The target is L-asparaginase/GlutRNAGln amidotransferase subunit D from Campylobacterales, possibly a single domain of it.

Target sequence: MKILFINTGGTFNKIYNKINGKLVVPKSDEVLKKVLNSTGGNFESEIVGTIYKDSLEMTEEDREKIFDILLDTDTKNVVIIHGTDTIKETAEYLSDKIFGKRIVLVGAMKPILFDSIDGSLNLGVALGFLQSEPFDGIYISMSGLVSPFNKIEKDRKAGIFKSI

Starting binder: MTEEELEEKYIELREEAFERFVRLRRRIRRREGDGATVRRKLRKVRKQYRRHMRELREELEEELEELEQ

Computed backbone of the complex, before any changes:
Amino acid sequence: MKILFINTGGTFNKIYNKINGKLVVPKSDEVLKKVLNSTGGNFESEIVGTIYKDSLEMTEEDREKIFDILLDTDTKNVVIIHGTDTIKETAEYLSDKIFGKRIVLVGAMKPILFDSIDGSLNLGVALGFLQSEPFDGIYISMSGLVSPFNKIEKDRKAGIFKSI
Amino acid sequence: MTEEELEEKYIELREEAFERFVRLRRRIRRREGDGATVRRKLRKVRKQYRRHMRELREELEEELEELEQ
């Protein structure tokens, strides 16, 4: 099974910037590579990094970059690493334009480098889900759930994603 | 035409547009020649597809508004 990873940023990728004392999204795919190293190379993977922003900062032009990557690949199984705040907006943007793919958007509530459990679980669920050869569609993997993008949402009071 | 029939019509139109895009992309990639030329043509075809998908969405929205009147 071949999987394309589109790494866009979000909390999953954040690192501490000691110059300004803030968490920032680096222009780097190293956090994602670190998590994927634990799979031991059991599947073929390709990583394409783009955007490198918190999802609240993403524009329609940024979402077009994701769209163009998807249009250029024949790879059917796709994971998009994405910030949680606008993850559904990106899924909706893609849903009526991209066909013939299984796309799972994955984020984290805490940076991997500070708490490797949350984001690694979400990614692991996405990987297991894709191995089951699901129907084509756009899905979100968060908080132990993997669901069509329109049947899950962030519960901001509870700080997790829940079914709807 | 009902709202459901309009939505179905436009799903079919979008799927047809996507299938044409995939065929065109494959044809461009099969050509021998300058890699820069292939990349330029693919960018143009992607832009045309994005524009076409936006037009279809706008067209559906207009037809749905007319149905309510």

Every structure and binding outcome here comes from computational prediction, not from measurement.

Is R23N predicted to be a gain-of-affinity edit? No, it reduces predicted affinity. Position 23, on the binder's first helix, makes no lasting contact with the target as either residue, so the contacts do not explain the loss. The starting design remains the incumbent, the best so far.

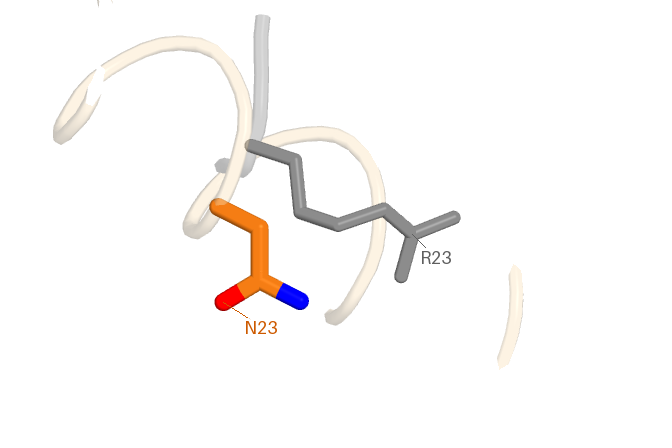
R23N has no target residue near enough to draw; in all close-ups the old side chain is gray, the new one orange and target residues blue. Each close-up shows one of several predicted models, with close polar atoms joined by dashes; a bond that most other predictions lack is treated as absent in the text.

For the candidate with E15I and R50L, in which direction does predicted binding move? Sharply upward. On helix 1, I15 meets target F99 as the glutamate did, but with a nonpolar side chain that should suit an aromatic ring better. On helix 2, R50 lay against target F67 and formed a salt bridge with D68, whereas L50 rests against target K97.

Binder F18 also extends its reach to target L71, K97 and I98, although binder R14 and R25 lose some contacts. Better hydrophobic packing plausibly outweighs those losses, but neither edit can be credited alone. This candidate becomes the incumbent.

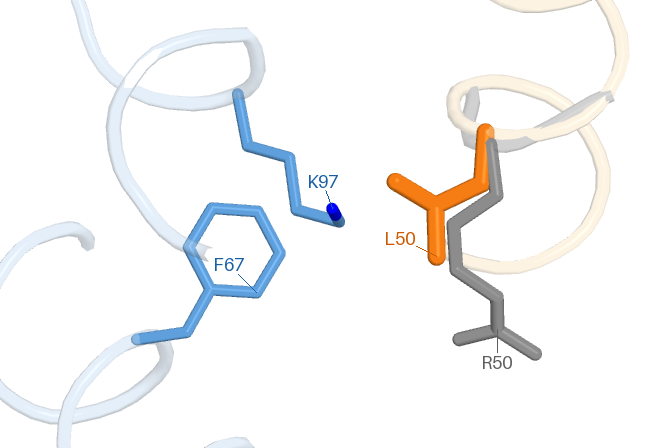
R50L is shown with target F67 and K97, the old binder overlaid on the new pose.

What are R14M and R46K together likely to do to binding? They are predicted to enhance it. On helix 1, M14 keeps the arginine's contact with target F99 and adds D96. On helix 2, K46 preserves contacts with target F67 and D68 and gains a salt bridge to E64. Binder L50 now touches F67, while binder F18 leaves K97 and R25 loses a bridge to D68. A greasy side chain by the ring and a lysine between two acids both make chemical sense, though their shares are unknown. Both edits carry forward.

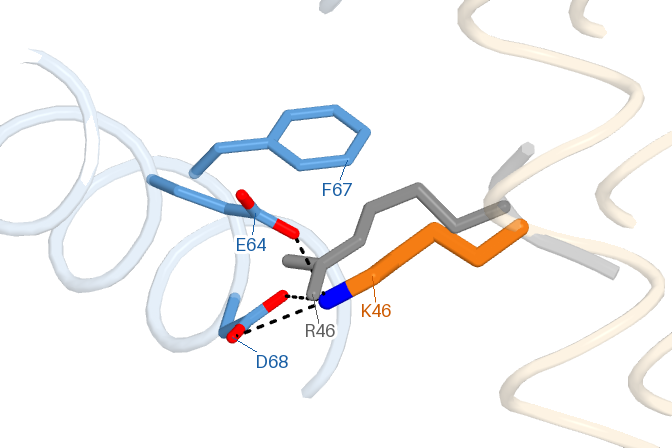
R46K is shown with target E64, F67 and D68.

Up, down or flat: how does E16Q affect modelled binding? Flat. Neither side chain at this helix 1 position engages the target, which is consistent with the charge mattering little. The incumbent stays.

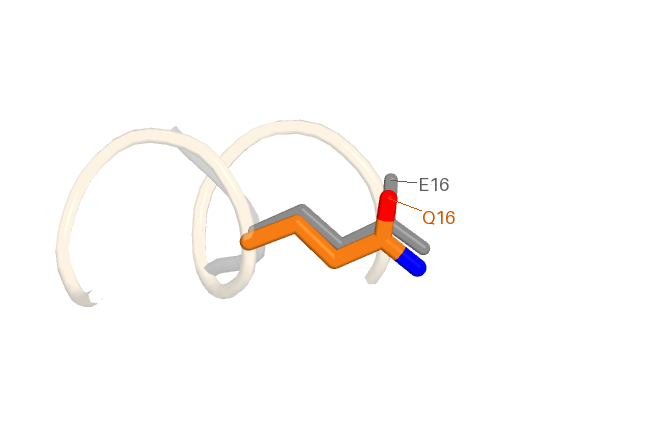
E16Q is shown with no target residue close enough to draw.

Would a candidate with V22H and R43E be expected to bind more weakly or more strongly than the incumbent? Much more weakly. Position 22 on helix 1 and position 43 on helix 2 have no stable target contacts before or after, yet the binder docks differently. The contacts offer no explanation, and the pair is dropped.

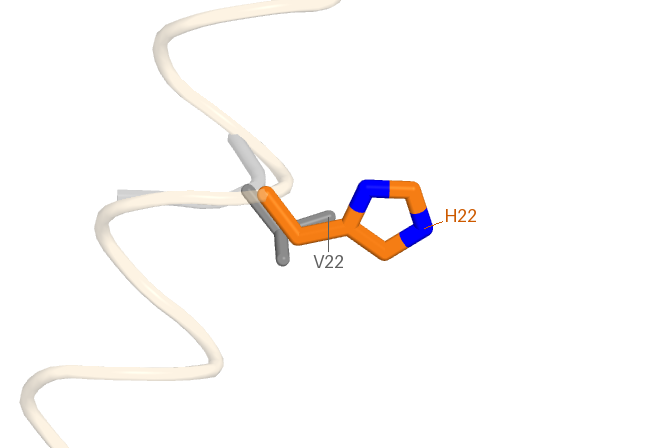
V22H is shown with the old binder overlaid on the new pose and no target residue in range.

Is F21L a predicted gain in affinity? No, computed affinity is about unchanged. Binder F21, on helix 1, leans on target L71, while L21 meets F99 in an altered pose. The aromatic ring seems dispensable, but leucine brings no advantage and is not kept.

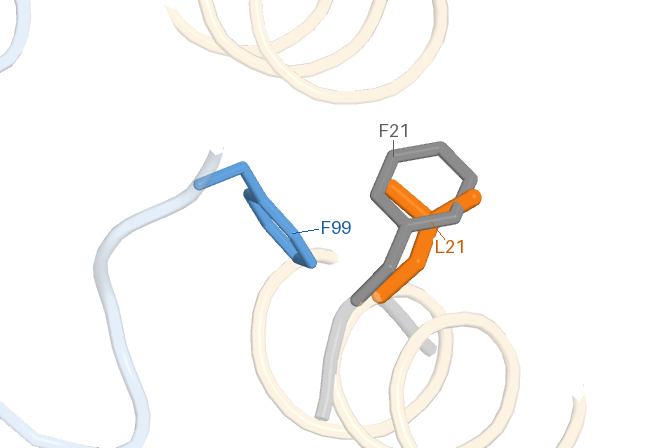
F21L is shown with target F99, the old binder overlaid on the new pose.

Which way does predicted binding go with R43E and R54A? Steeply downward. Neither helix 2 position holds on to the target in either design, but the pose changes. Removing two arginines and adding an acid may disfavor approach to a surface bearing target E64, D68 and D72, though that is only an inference from charge. The incumbent stands.

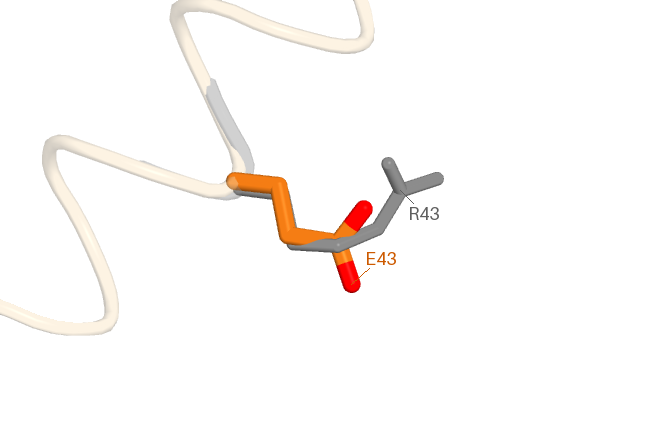
R43E is shown with the old binder overlaid on the new pose and no target residue nearby.

What are F18M and F21Y likely to do to binding? The prediction is that they greatly diminish it. On helix 1, M18 touches the same target residues as F18, namely L71, I98 and F99, and Y21 adds F67 to its L71 contact. Binder V22 gains L71 and R25 regains D68, while binder M14 loses D96 and L50 loses F67.

Similar contacts need not mean a similar fit. Flexible methionine may fill the patch less well than a rigid ring, or tyrosine's hydroxyl may be awkward among nonpolar groups. The two effects cannot be separated, and neither edit is kept.

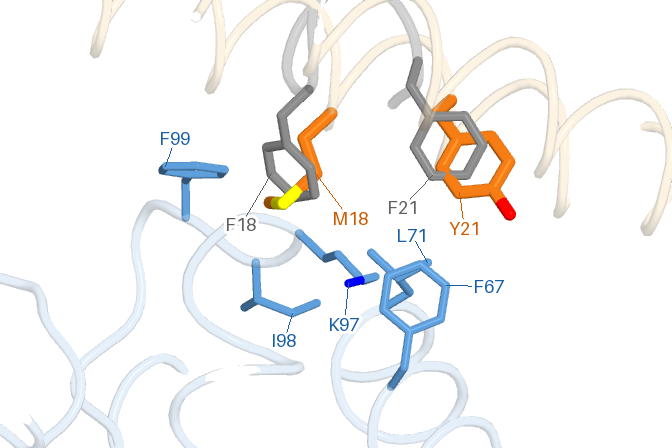
F18M and F21Y are shown with target F67, L71, K97, I98 and F99.

Is modelled binding up, down or flat with I15W and R25M? Down. In the incumbent, I15 touches target F99, and R25, further along helix 1, lies against L71 and pairs with D72. The binder shifts, and neither replacement finds a lasting partner. Tryptophan may be too bulky, and methionine cannot form a salt bridge, so either could be responsible. Both are discarded.

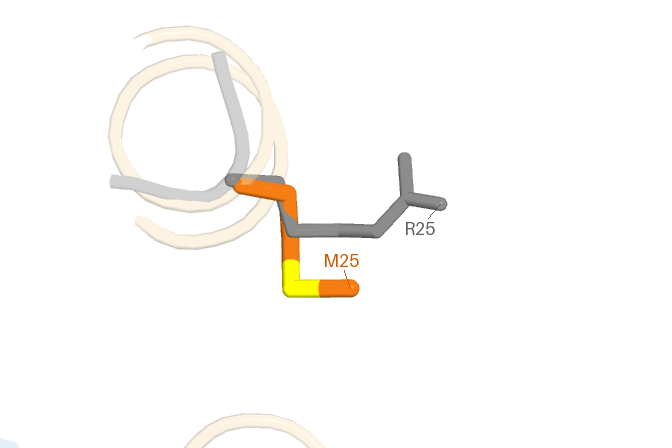
R25M is shown with the old binder overlaid on the new pose and no target residue within reach.

Should M53S bind more weakly or more strongly than the incumbent? Probably neither, as the predictions are roughly equal. On helix 2, methionine's contact with target F99 gives way to a serine hydrogen bond with the backbone of D96, and binder Y49 gains packing against target K97. The exchange appears to balance out, and M53 stays.

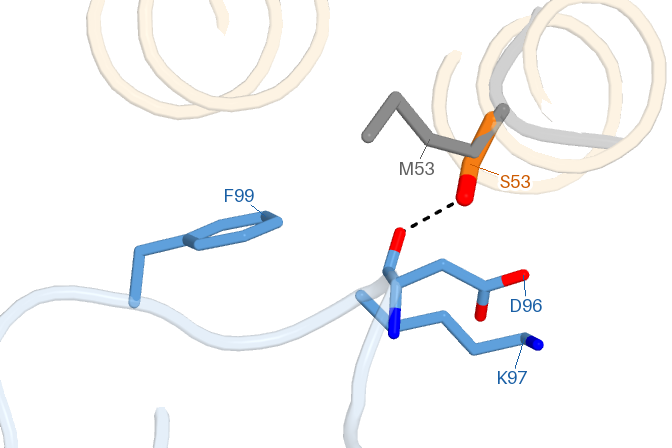
M53S is shown with target D96, K97 and F99.

Is F21A predicted to be a gain-of-affinity edit? Yes, computed affinity improves. Alanine only grazes target L71, where the ring used to rest, but its helix 1 neighbors gain: I15 reaches target G100, F18 reaches K101 and V22 reaches L71. Binder M14 loses its D96 contact, and R57 its salt bridge to that residue. Removing bulk may let the helix settle more snugly, with leucine perhaps still too large to give that benefit. This candidate is the new incumbent.

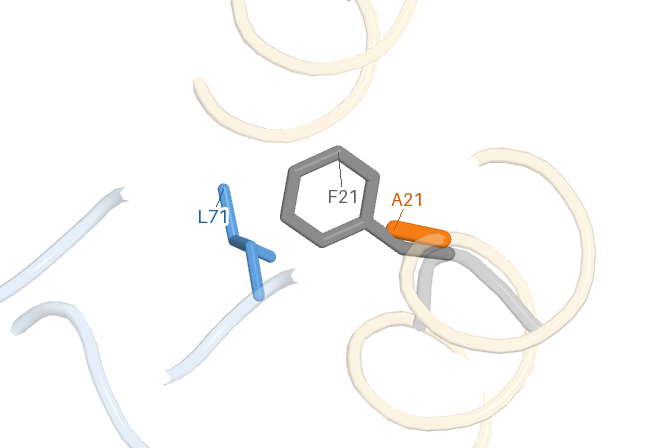
F21A is shown with target L71, the old binder overlaid on the new pose.

In which direction do R43E and R57F send predicted binding? Far downward. Binder R57, on helix 2, donates a hydrogen bond to the backbone of target D96, which a phenylalanine side chain cannot do. F57 finds no partner in the changed pose, and position 43 has none before or after. The incumbent holds.

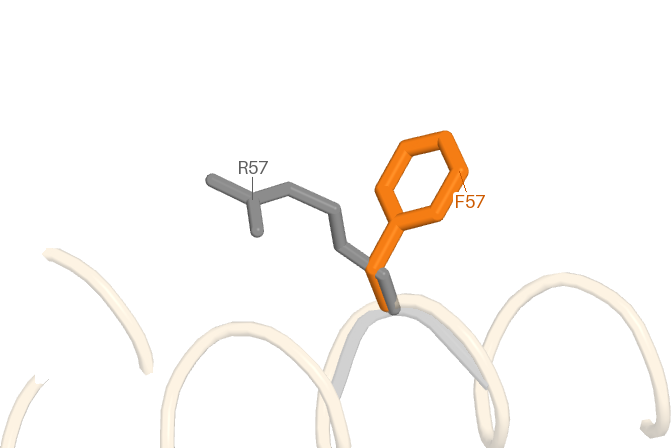
R57F, from the candidate that also has R43E, is shown with the old binder overlaid on the new pose and no target residue in range.

What is R57F alone likely to do to binding? Diminish it, according to the prediction. The bond to target D96 again disappears and the binder repositions, suggesting that this arginine helps anchor helix 2. The drop is smaller than with R43E included, so that edit appears to carry its own cost despite making no contact. R57 is retained.

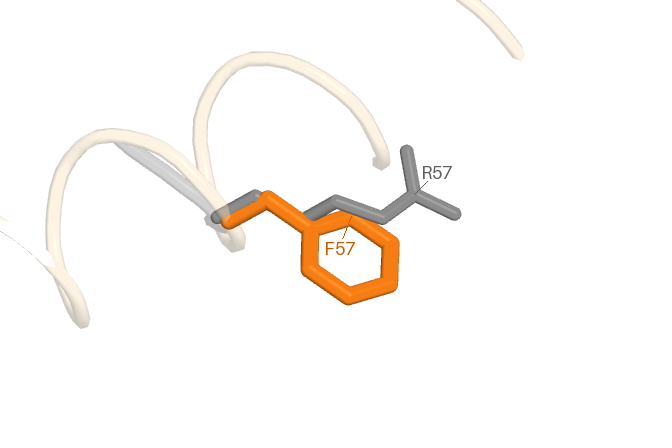
R57F alone is shown with the old binder overlaid on the new pose and no target residue nearby.

Up, down or flat: what happens to computed binding with L42T and R57F? Down. Position 42 on helix 2 stays clear of the target as either residue, while the D96 hydrogen bond is lost and the pose changes. The outcome resembles R57F alone, with no evident rescue from threonine, so neither edit is adopted.

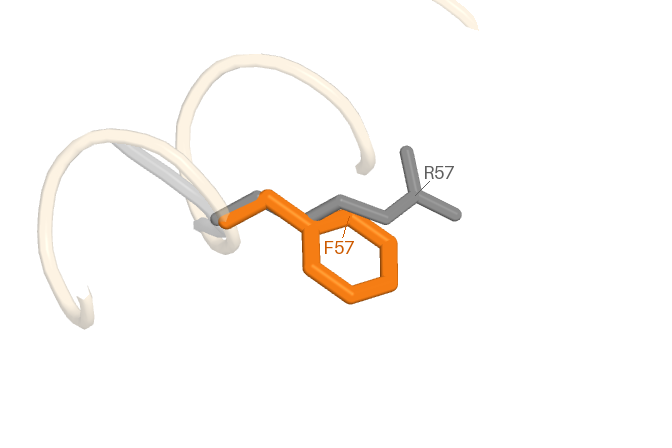
R57F, from the candidate that also has L42T, is shown with the old binder overlaid on the new pose and no target residue in range.

Would M14F with V22H be expected to bind more weakly or more strongly than the incumbent? Far more weakly. On helix 1, M14 rests against target F99, and V22 now nestles by target L71 and T73. Both replacements lose touch with the target as the binder moves. The rings may be too large for these sites, though the blame cannot be divided. The incumbent is unchanged.

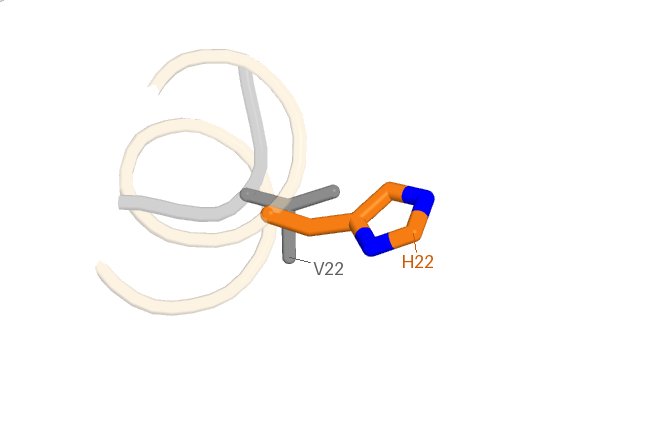
V22H, from the candidate that also has M14F, is shown with the old binder overlaid on the new pose and no target residue nearby.

Do V22H and R57F give a predicted gain in affinity? No, they reduce it greatly. In a different docking arrangement, binder position 22 loses target L71 and T73, and position 57 loses D96. The fall exceeds that for R57F alone, which points to an added cost from histidine, perhaps because it is bulkier and more polar than valine. The pair is rejected.

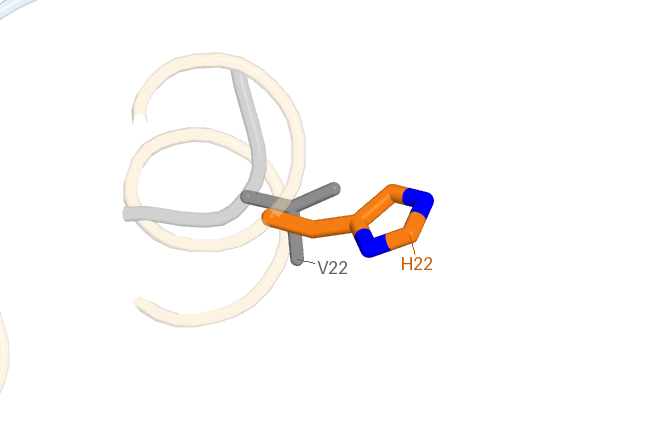
V22H, from the candidate that also has R57F, is shown with the old binder overlaid on the new pose and no target residue in range.

The best design overall carries R14M, E15I, F21A, R46K and R50L. It is predicted to bind far better than the start, with a confidently modelled interface.

Final binder: MTEEELEEKYIELMIEAFERAVRLRRRIRRREGDGATVRRKLRKVKKQYLRHMRELREELEEELEELEQ

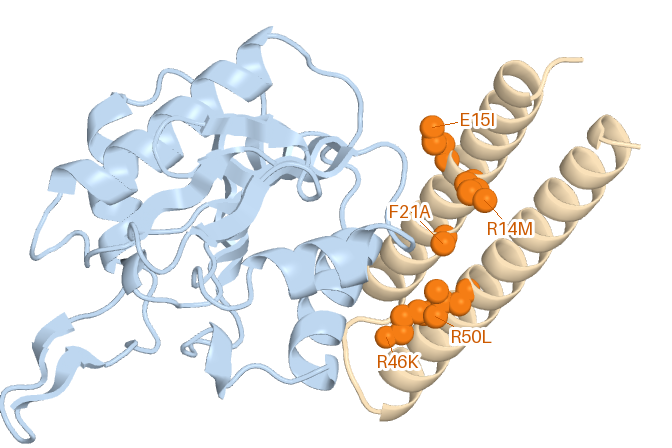
The final complex shows the target in pale blue and the binder in pale orange, with side chains that differ from the start as orange spheres.

Against this target, the predictions favor nonpolar cover for F67, L71, I98 and F99. Binder M14, I15 and F18 gather around F99, compact V22 meets L71 and T73, and Y49 and L50 cover F67. Position 21 does best with small alanine, while position 53 accepts methionine or serine.

Around that patch, they favor positive side chains: binder K46 for target E64 and D68, R25 for D68 and D72, and R29 for D72. Hydrogen-bond donors reach the target's backbone, with R26 at D72, Y49 at K97 and R57 at D96.

The predictions argue against phenylalanine at binder position 57, histidine at 22, glutamate at 43 and asparagine at 23, although the last two positions lie outside the contacts. Larger rings at 14 and 15, methionine at 18 or 25 and tyrosine at 21 also warrant caution, but each appears only alongside another edit.